The surface this binder covers is a stretch of beta sheet, rich in hydrophobic side chains, together with the sheet's exposed edge and a neighboring patch of strands and loops that carries several charges. It belongs to an exosome subunit from Methanomethylovorans, and the sequence used here may be just one domain of that protein.

Target sequence: MYLVICNYDSDSERKRIEYVFSKSSSEADDVRKIQGITRIINDNDIENLLSDLYLRTSAHNVSVYKISKVEVDNLPETRKIKFQLNKSKEAVDSFINYLLAQKKAIYKNSIGNTKYYESATRRGYAQIRVNINETLESVEVQVEINSEEPNRSHLINFFTEEIELFR

Starting minibinder, 70 residues: SLLSNLFKVMKENPFKKLFEAKILAAKPGYTLYSLDDVEEDGEEYDGYPVLYEDENGEISPVVAVLIPKN

Predicted complex (target, then binder):
Amino acid sequence: MYLVICNYDSDSERKRIEYVFSKSSSEADDVRKIQGITRIINDNDIENLLSDLYLRTSAHNVSVYKISKVEVDNLPETRKIKFQLNKSKEAVDSFINYLLAQKKAIYKNSIGNTKYYESATRRGYAQIRVNINETLESVEVQVEINSEEPNRSHLINFFTEEIELFR
Amino acid sequence: SLLSNLFKVMKENPFKKLFEAKILAAKPGYTLYSLDDVEEDGEEYDGYPVLYEDENGEISPVVAVLIPKN
């Protein structure tokens, strides 16, 4: 599958290009429009189409990209984990900040006792919410991660394993 | 590049922009694609264009997320 992008310098060049695509477009008839033409072309059609196209316009007016459809059936979802720790709130705060830094989480804002972070890496983008509250005899940590798989599971496993070791 | 003439190109915070592009592409008529070897200003990128197809089959460029290869 190919994305074909064409520029043109005149209406007659535009019409020659549109002829190759076997398509007319009234949106491109405006003499003040400086817009290219964009098409998606099947693998079977591309060789003949490019041959015809280069007869009718210059190569510098044509960009061709091999493309693949990206499936979007795995949308971001939120998962929450929760721990009770027999540590001081100061020790828990310091430890959680250390873990967030390892995942390049950048602080964004706070609402009450909940701190909001973003992590943007080649593994993916994640929104991370951290809530740390003292209870009568312990410290409760809640970590909420909104991301796609596999990054969501990676981050959940990371926090789970590290916090379990810290307990 | 010809891609940047037709698409709204997004180079800053590209992983966040790609996340947003995937949400957009879940909507009817929108499709996200991947492509290699987009060159801009001497740098190479992986490109992620979103295209919209209307009820008449007309295709419109929307946004393109560029992620540096290095």
């Amino acid at each position: 599958m190919y994305l074909v992008i064409c520029n043109y310098d005149s209406d007659s060049e535009r019409k020659r290009i549109e002829y190759v695509f076997s398509k007319s477009s009234s949106e491109a008839d405006d003499v003040r429009k400086i817009q290219g033409i964009t098409r998606i072309i099947n693998d079977n059609d591309i060789e003949n189409l490019l041959s015809d196209l280069y007869l009718r316009t210059s190569a510098h007016n044509v960009s061709v990209y091999k493309i693949s459809k990206v499936e979007v059936d795995n949308l971001p979802e939120t998962r929450k984990i929760k721990f009770q720790l027999n540590k001081s709130k100061e020790a828990v705060d310091s430890f959680i900040n250390y873990l967030l830094a390892q995942k390049k989480a950048i602080y964004k804002n706070s609402i009450g006792n909940t701190k909001y972070y973003e992590s943007a890496t080649r593994r993916g983008y994640a929104q991370i919410r951290v809530n740390i509250n003292e209870t009568l005899e312990s410290v409760e940590v809640q970590v909420e991660i909104n991301s796609e798989e596999p990054n969501r599971s990676h981050l959940i496993n990371f926090f789970t394993e590290e916090i379990e070791l810290f307990r | 590049s010809l891609l940047s003439n037709l698409f709204k190109v997004m180079k800053e915070n590209p992983f966040k922009k790609l996340f947003e592009a995937k949400i957009l592409a879940a909507k009817p008529g929108y499709t996200l694609y991947s492509l290699d070897d987009v060159e801009e200003d001497g740098e190479e990128y992986d490109g992620y264009p979103v295209l919209y197809e209307d009820e008449n089959g007309e295709i419109s460029p929307v946004v393109a997320v560029l992620i540096p290869k290095n």

Every structure and binding outcome here is a computer prediction, with no lab measurement behind it.

At the start, the binder's first helix lays L2, L3 and L6 against target I5. Its second strand pairs with the backbone of target S68 and V70, and its second helix faces target P76, E118, Y125 and E148. Each trial alters the working design, meaning the best one so far, and is compared with it.

Trial 1: What does K22E do? In the binder's second helix, K22 rests against target E148 and forms a salt bridge with it.

Result: The variant scores far below the working design and is dropped. No reliable binding pose emerges, but a likely cause is that an attraction has become a repulsion between acids.

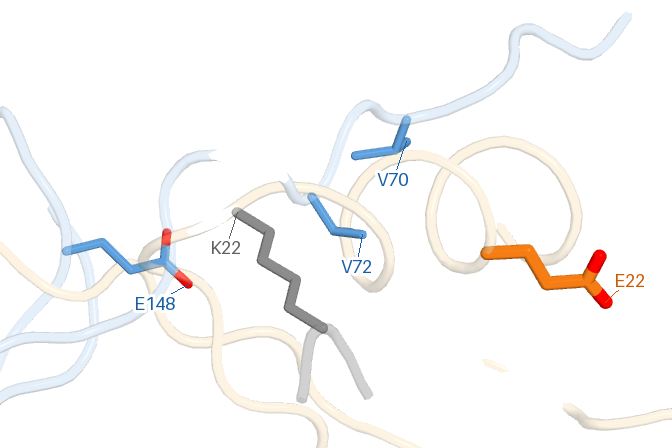
K22E overlaid on the earlier pose near target V70, V72 and E148, with the old side chain gray, the new one orange and target residues blue. Each close-up shows one of several predicted models, with close polar atoms joined by dashes; the text goes by what most predictions agree on, which may be fewer bonds.

Trial 2: How does L3I/F15A/Y33R fare? Binder L3 touches target I5 and Y65, while F15, in the second helix, covers target A120, T121 and R122. On the pairing strand, Y33 sits among target M1, I40 and I67 through K69.

Result: These changes are expected to reduce affinity sharply, and the binder cannot be placed with confidence. Removing aromatic rings and putting a charge among hydrophobic residues could both hurt, though their effects cannot be separated.

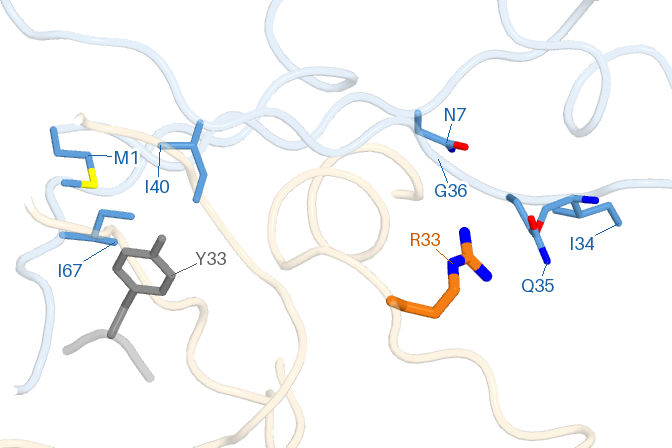
Y33R overlaid on the earlier pose, with target M1, I40 and I67.

Trial 3: What about L2Q/F15Q/K22L? Binder L2 nestles between target I5 through N7 and N61 through S63. F15 covers the patch around target T121, and K22 pairs with target E148.

Result: It scores far below the working design, with no dependable pose. The glutamines make hydrophobic contacts polar and leucine cannot form a salt bridge, so any of the three could be responsible.

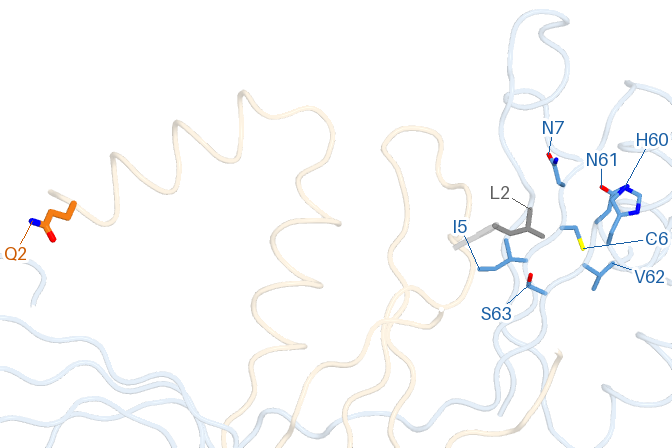
L2Q overlaid on the earlier pose, with target I5, N7, N61 and S63.

Trial 4: What happens with K16W/L32F/D36W? In the second helix, K16 forms a salt bridge with target E118 and leans on target Y125. Binder L32 pairs backbone to backbone with target V70, and D36, in a loop, only grazes target K66.

Result: The set is expected to reduce affinity greatly. With the pose uncertain, the lost charge pair and crowding by bulky rings are only plausible explanations.

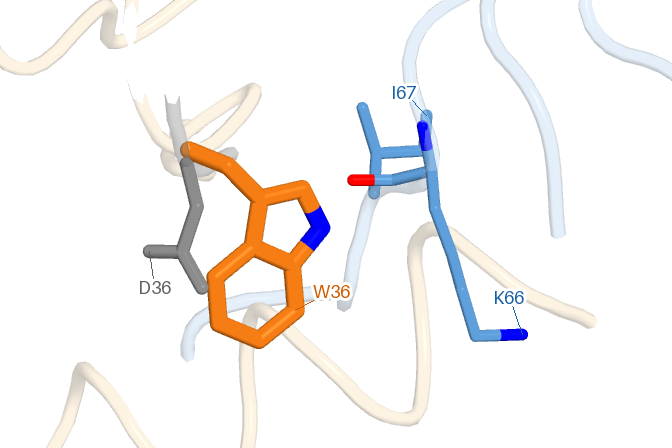
D36W overlaid on the earlier pose, beside target K66 and I67.

Trial 5: How does K22D compare? It puts a short acid in place of the lysine that pairs with target E148.

Result: This too scores far below the working design and yields no trustworthy pose. Both acids fare badly as single changes, which suggests that the positive charge opposite target E148 matters.

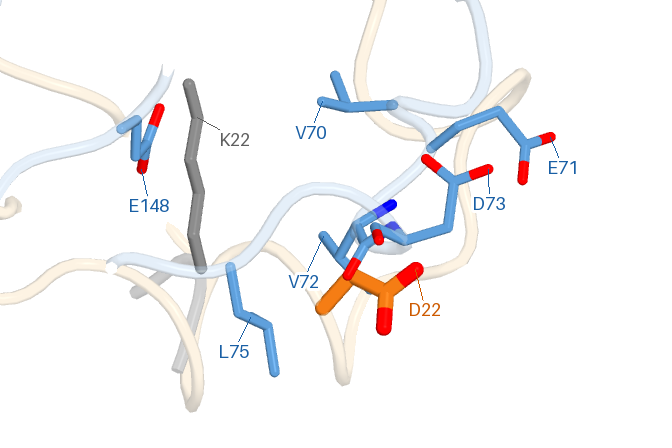
K22D overlaid on the earlier pose, with target E71, D73 and E148.

Trial 6: What is the effect of I23G? This isoleucine in the second helix makes only glancing contact with target P76.

Result: The change is expected to reduce affinity steeply, and no clear pose remains. So light a contact hardly explains that. Glycine may instead destabilize the helix or leave a hole in the binder's own packing.

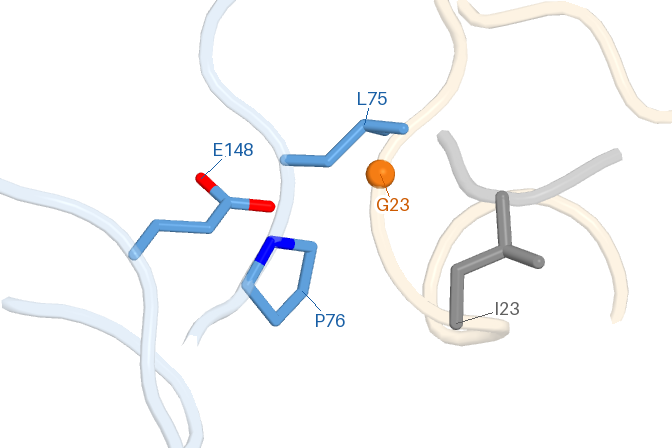
I23G overlaid on the earlier pose, near target L75, P76 and E148.

Trial 7: Where does K16M/F19M/E58G land? Binder K16 meets target E118 and Y125, and F19, a helical turn away, lies against target P76 and Y125. E58, in the fifth strand, has no lasting contact with the target.

Result: It scores far below the working design, and its placement is unreliable. Methionine supplies neither the lysine's charge nor the phenylalanine's flat ring, and glycine may loosen the strand. Any of these could contribute.

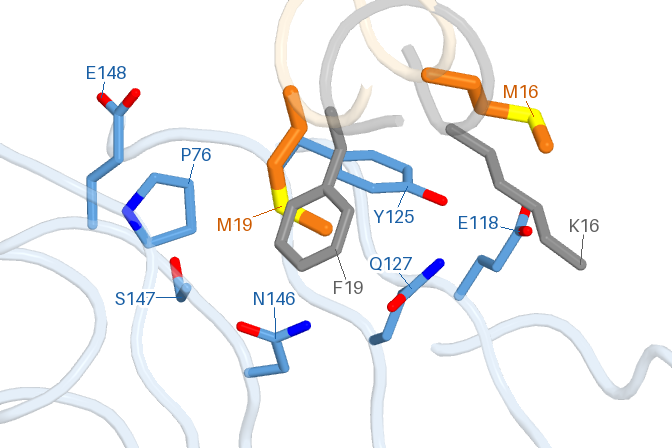
F19M and K16M, with target P76, E118 and Y125.

Trial 8: What comes of A26R? This small side chain in the second helix sits against target L75.

Result: Arginine is expected to reduce affinity greatly, so the starting sequence remains the working design. There is no firm pose to inspect, but a long, charged side chain probably suits this close hydrophobic contact poorly.

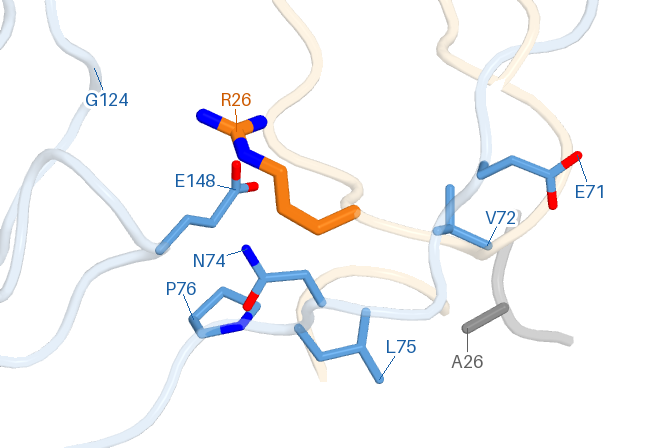
A26R overlaid on the earlier pose, with target V72, L75 and P76.

Trial 9: What does L6Y/F19Y/E58D do? In the first helix, L6 touches target I5 and T38. Binder F19 lies on target P76 and Y125, while E58 makes no consistent contact.

Result: The variant scores above the working design and replaces it, carrying all three changes forward. Y6 keeps target I5, reaches Q35 and G36, and hydrogen bonds to the backbone of G36 and I37. Y19 retains the old ring's contacts and adds a hydrogen bond to target N146. Binder K22 loses its packing on target E148 but keeps the salt bridge. The tyrosines plausibly help by combining hydrophobic contact with a polar tip, although no one change can take the credit.

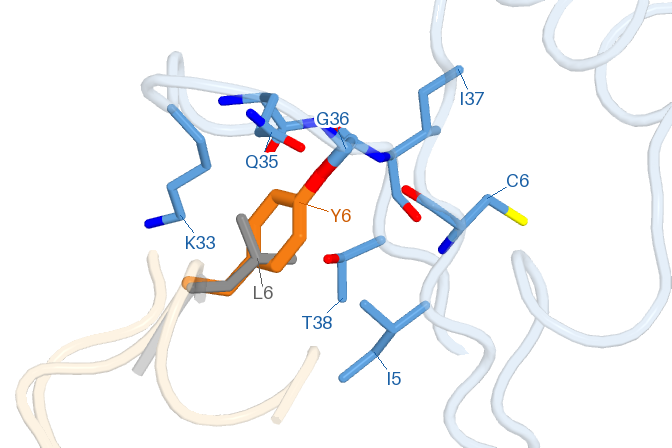
L6Y, with target I5, Q35, G36 and I37.

Trial 10: How does F15D fare? The binder's phenylalanine covers target A120, T121 and R122.

Result: It is expected to reduce affinity and is set aside. D15 merely brushes target A120, T121, G124 and Y125. A short, charged group probably cannot replace the broad surface of the ring.

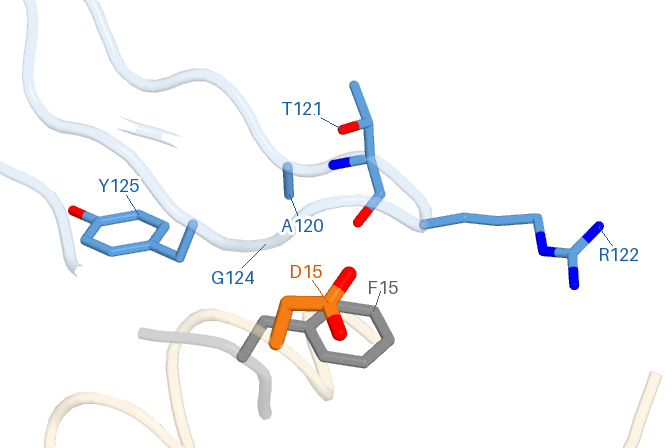
F15D, with target A120, T121, R122 and Y125.

Trial 11: What about L35I/K69R/N70Y? On the pairing strand, L35 contacts target Y65 and I67. K69 and N70, at the binder's tail, just skim target R122.

Result: The variant scores about level with the working design and is not adopted. I35 keeps the same partners, R69 has no stable contact, and Y70 still only skims target R122. Binder L2 also loses touch with target I5. The similar side chain at 35 and the loosely engaged tail may explain the tolerance.

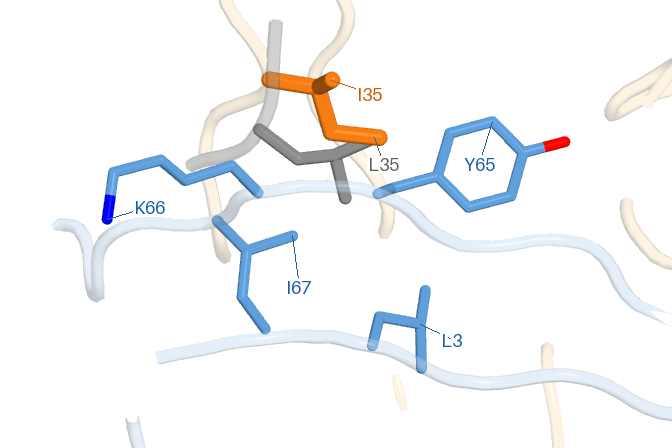
L35I, with target L3, Y65 and I67.

Trial 12: What happens with K16F? The lysine lies along target E118 and Y125, forming a salt bridge with the glutamate.

Result: Phenylalanine scores below the working design, so lysine stays. F16 keeps only target Y125. Nearby, binder Y19 loses its hydrogen bond to target N146, and I23 loses its packing on target P76. New contacts from binder L2 to target N61 and V62, and from binder L51 to target I34, apparently cannot offset the missing salt bridge and the looser second helix.

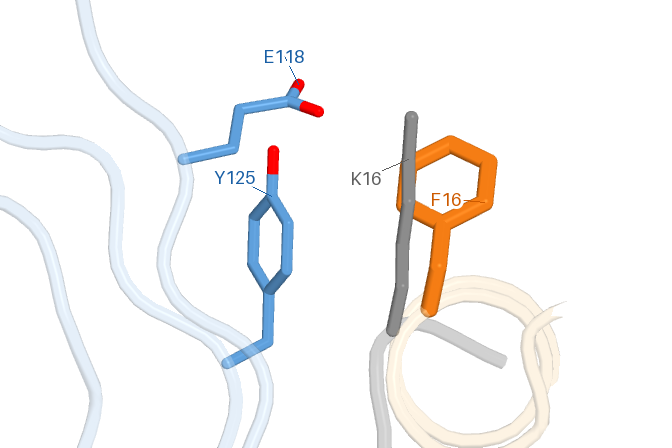
K16F, beside target E118 and Y125.

Trial 13: What is the effect of V38I? In the working design, this third-strand valine has no persistent contact with the target.

Result: The change is expected to reduce affinity sharply and is discarded. I38 makes a backbone hydrogen bond to target R122, and binder D36 gains backbone pairing with target K66 and packing on K66 and I67. Meanwhile, binder Y33 loses target S68 and binder L35 loses target I67. The extra bulk may shift how the binder sits, but the contacts do not explain the size of the loss.

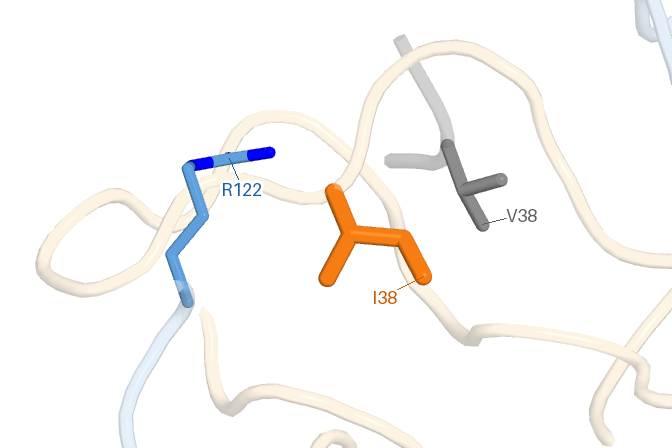
V38I near target R122, with the old binder overlaid on the new pose.

Trial 14: Where does Y6I/N13V/N70S land? Binder Y6 touches target I5, Q35 and G36 and hydrogen bonds to the backbone of G36 and I37. The loop residues N13 and N70 lightly brush target A120 and R122, respectively.

Result: It scores below the working design and is not kept. I6 holds on to target I5 alone, V13 has no regular contact, and S70 still brushes target R122. Losing the tyrosine's reach and hydroxyl is a plausible cause, though the other changes may share the blame.

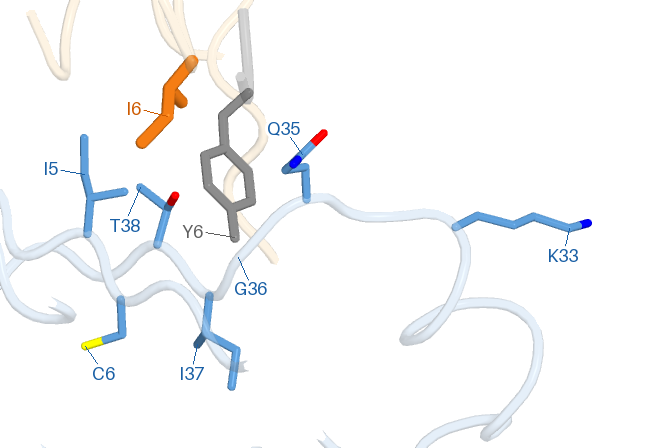
Y6I, with target I5, Q35, G36 and I37.

Trial 15: What comes of P49M? This proline in the binder's fourth strand makes no sustained contact with the target.

Result: Methionine is expected to enhance affinity, and it joins the working design. M49 reaches target L3 and I67. Binder L2 gains target N61 and V62, and S34 adds a hydrogen bond to the backbone of target S68, while L51 loses target I40. The flexible side chain seems to cover hydrophobic surface that proline could not reach, and removing proline may also favor the strand.

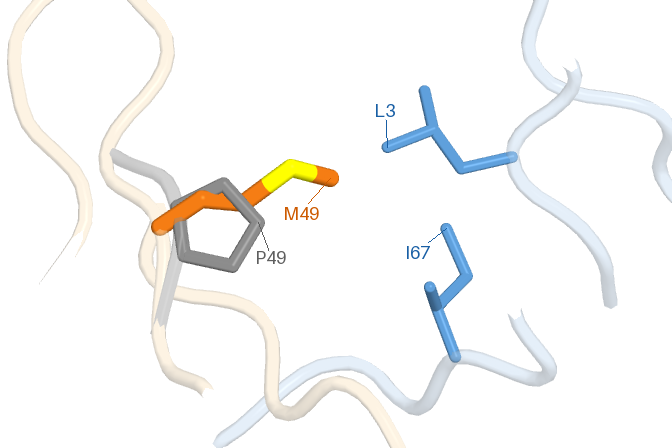
P49M, with target L3 and I67.

Trial 16: How does Y19F/S34T/A64V compare? Binder Y19 rests on target P76 and Y125 and hydrogen bonds to N146. S34 bonds to the backbone of target S68 through both its backbone and side chain. A64, in the fifth strand, has no steady partner on the target.

Result: Predicted affinity is essentially unchanged, and the working design stays. F19 keeps the ring contacts without the hydrogen bond, T34 preserves the serine's bonds, and V64 remains unengaged. Binder L3 gains target Y65 while M49 loses target I67. The hydroxyl at 19 looks dispensable, unless the other changes mask its loss.

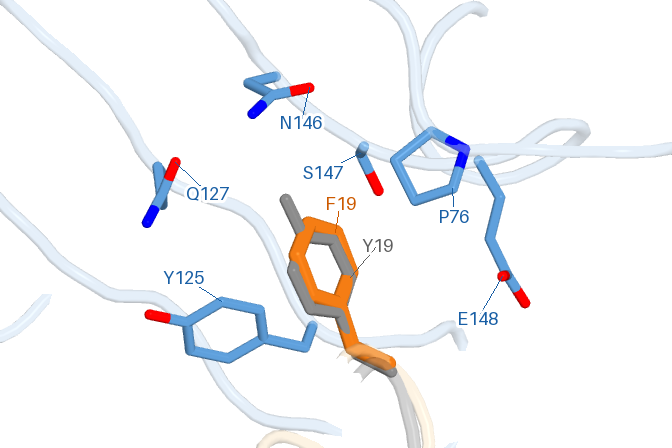
Y19F, with target P76, Y125 and N146.

The best design overall comes from trial 15 and carries L6Y/F19Y/P49M/E58D. It scores far above the start, and its interface is predicted with confidence.

Final sequence: SLLSNYFKVMKENPFKKLYEAKILAAKPGYTLYSLDDVEEDGEEYDGYMVLYEDENGDISPVVAVLIPKN

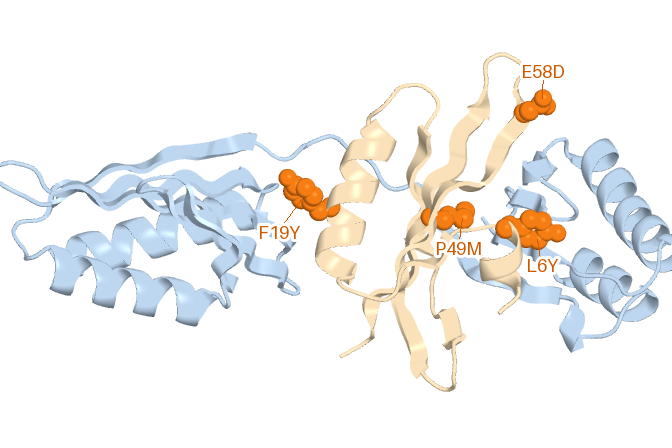
The whole final complex, with the target pale blue, the binder pale orange and the side chains that differ from the start as orange spheres.

So what does this target want? On its sheet, the predictions favor hydrophobic cover: binder L2 and L3 around target I5, Y33 against target I40 and I67, leucine or isoleucine at 35, and methionine at 49 reaching target L3 and I67. The better designs also have tyrosine at 6, extending to target Q35 and G36, although its hydrogen bonds do not persist in the final model. Along the sheet's edge, binder 32, 34 and 36 pair with the target backbone, with serine or threonine fitting at 34.

On the binder's second helix, the predictions favor lysines at 16 and 22 opposite target E118 and E148, aromatic rings at 15 and 19, isoleucine at 23 and a small side chain at 26. They argue against acids at 15 or 22, giving up the charge at 16, glycine at 23 and arginine at 26. In the third strand, they favor keeping valine at 38, where even isoleucine is expected to cost a great deal of affinity.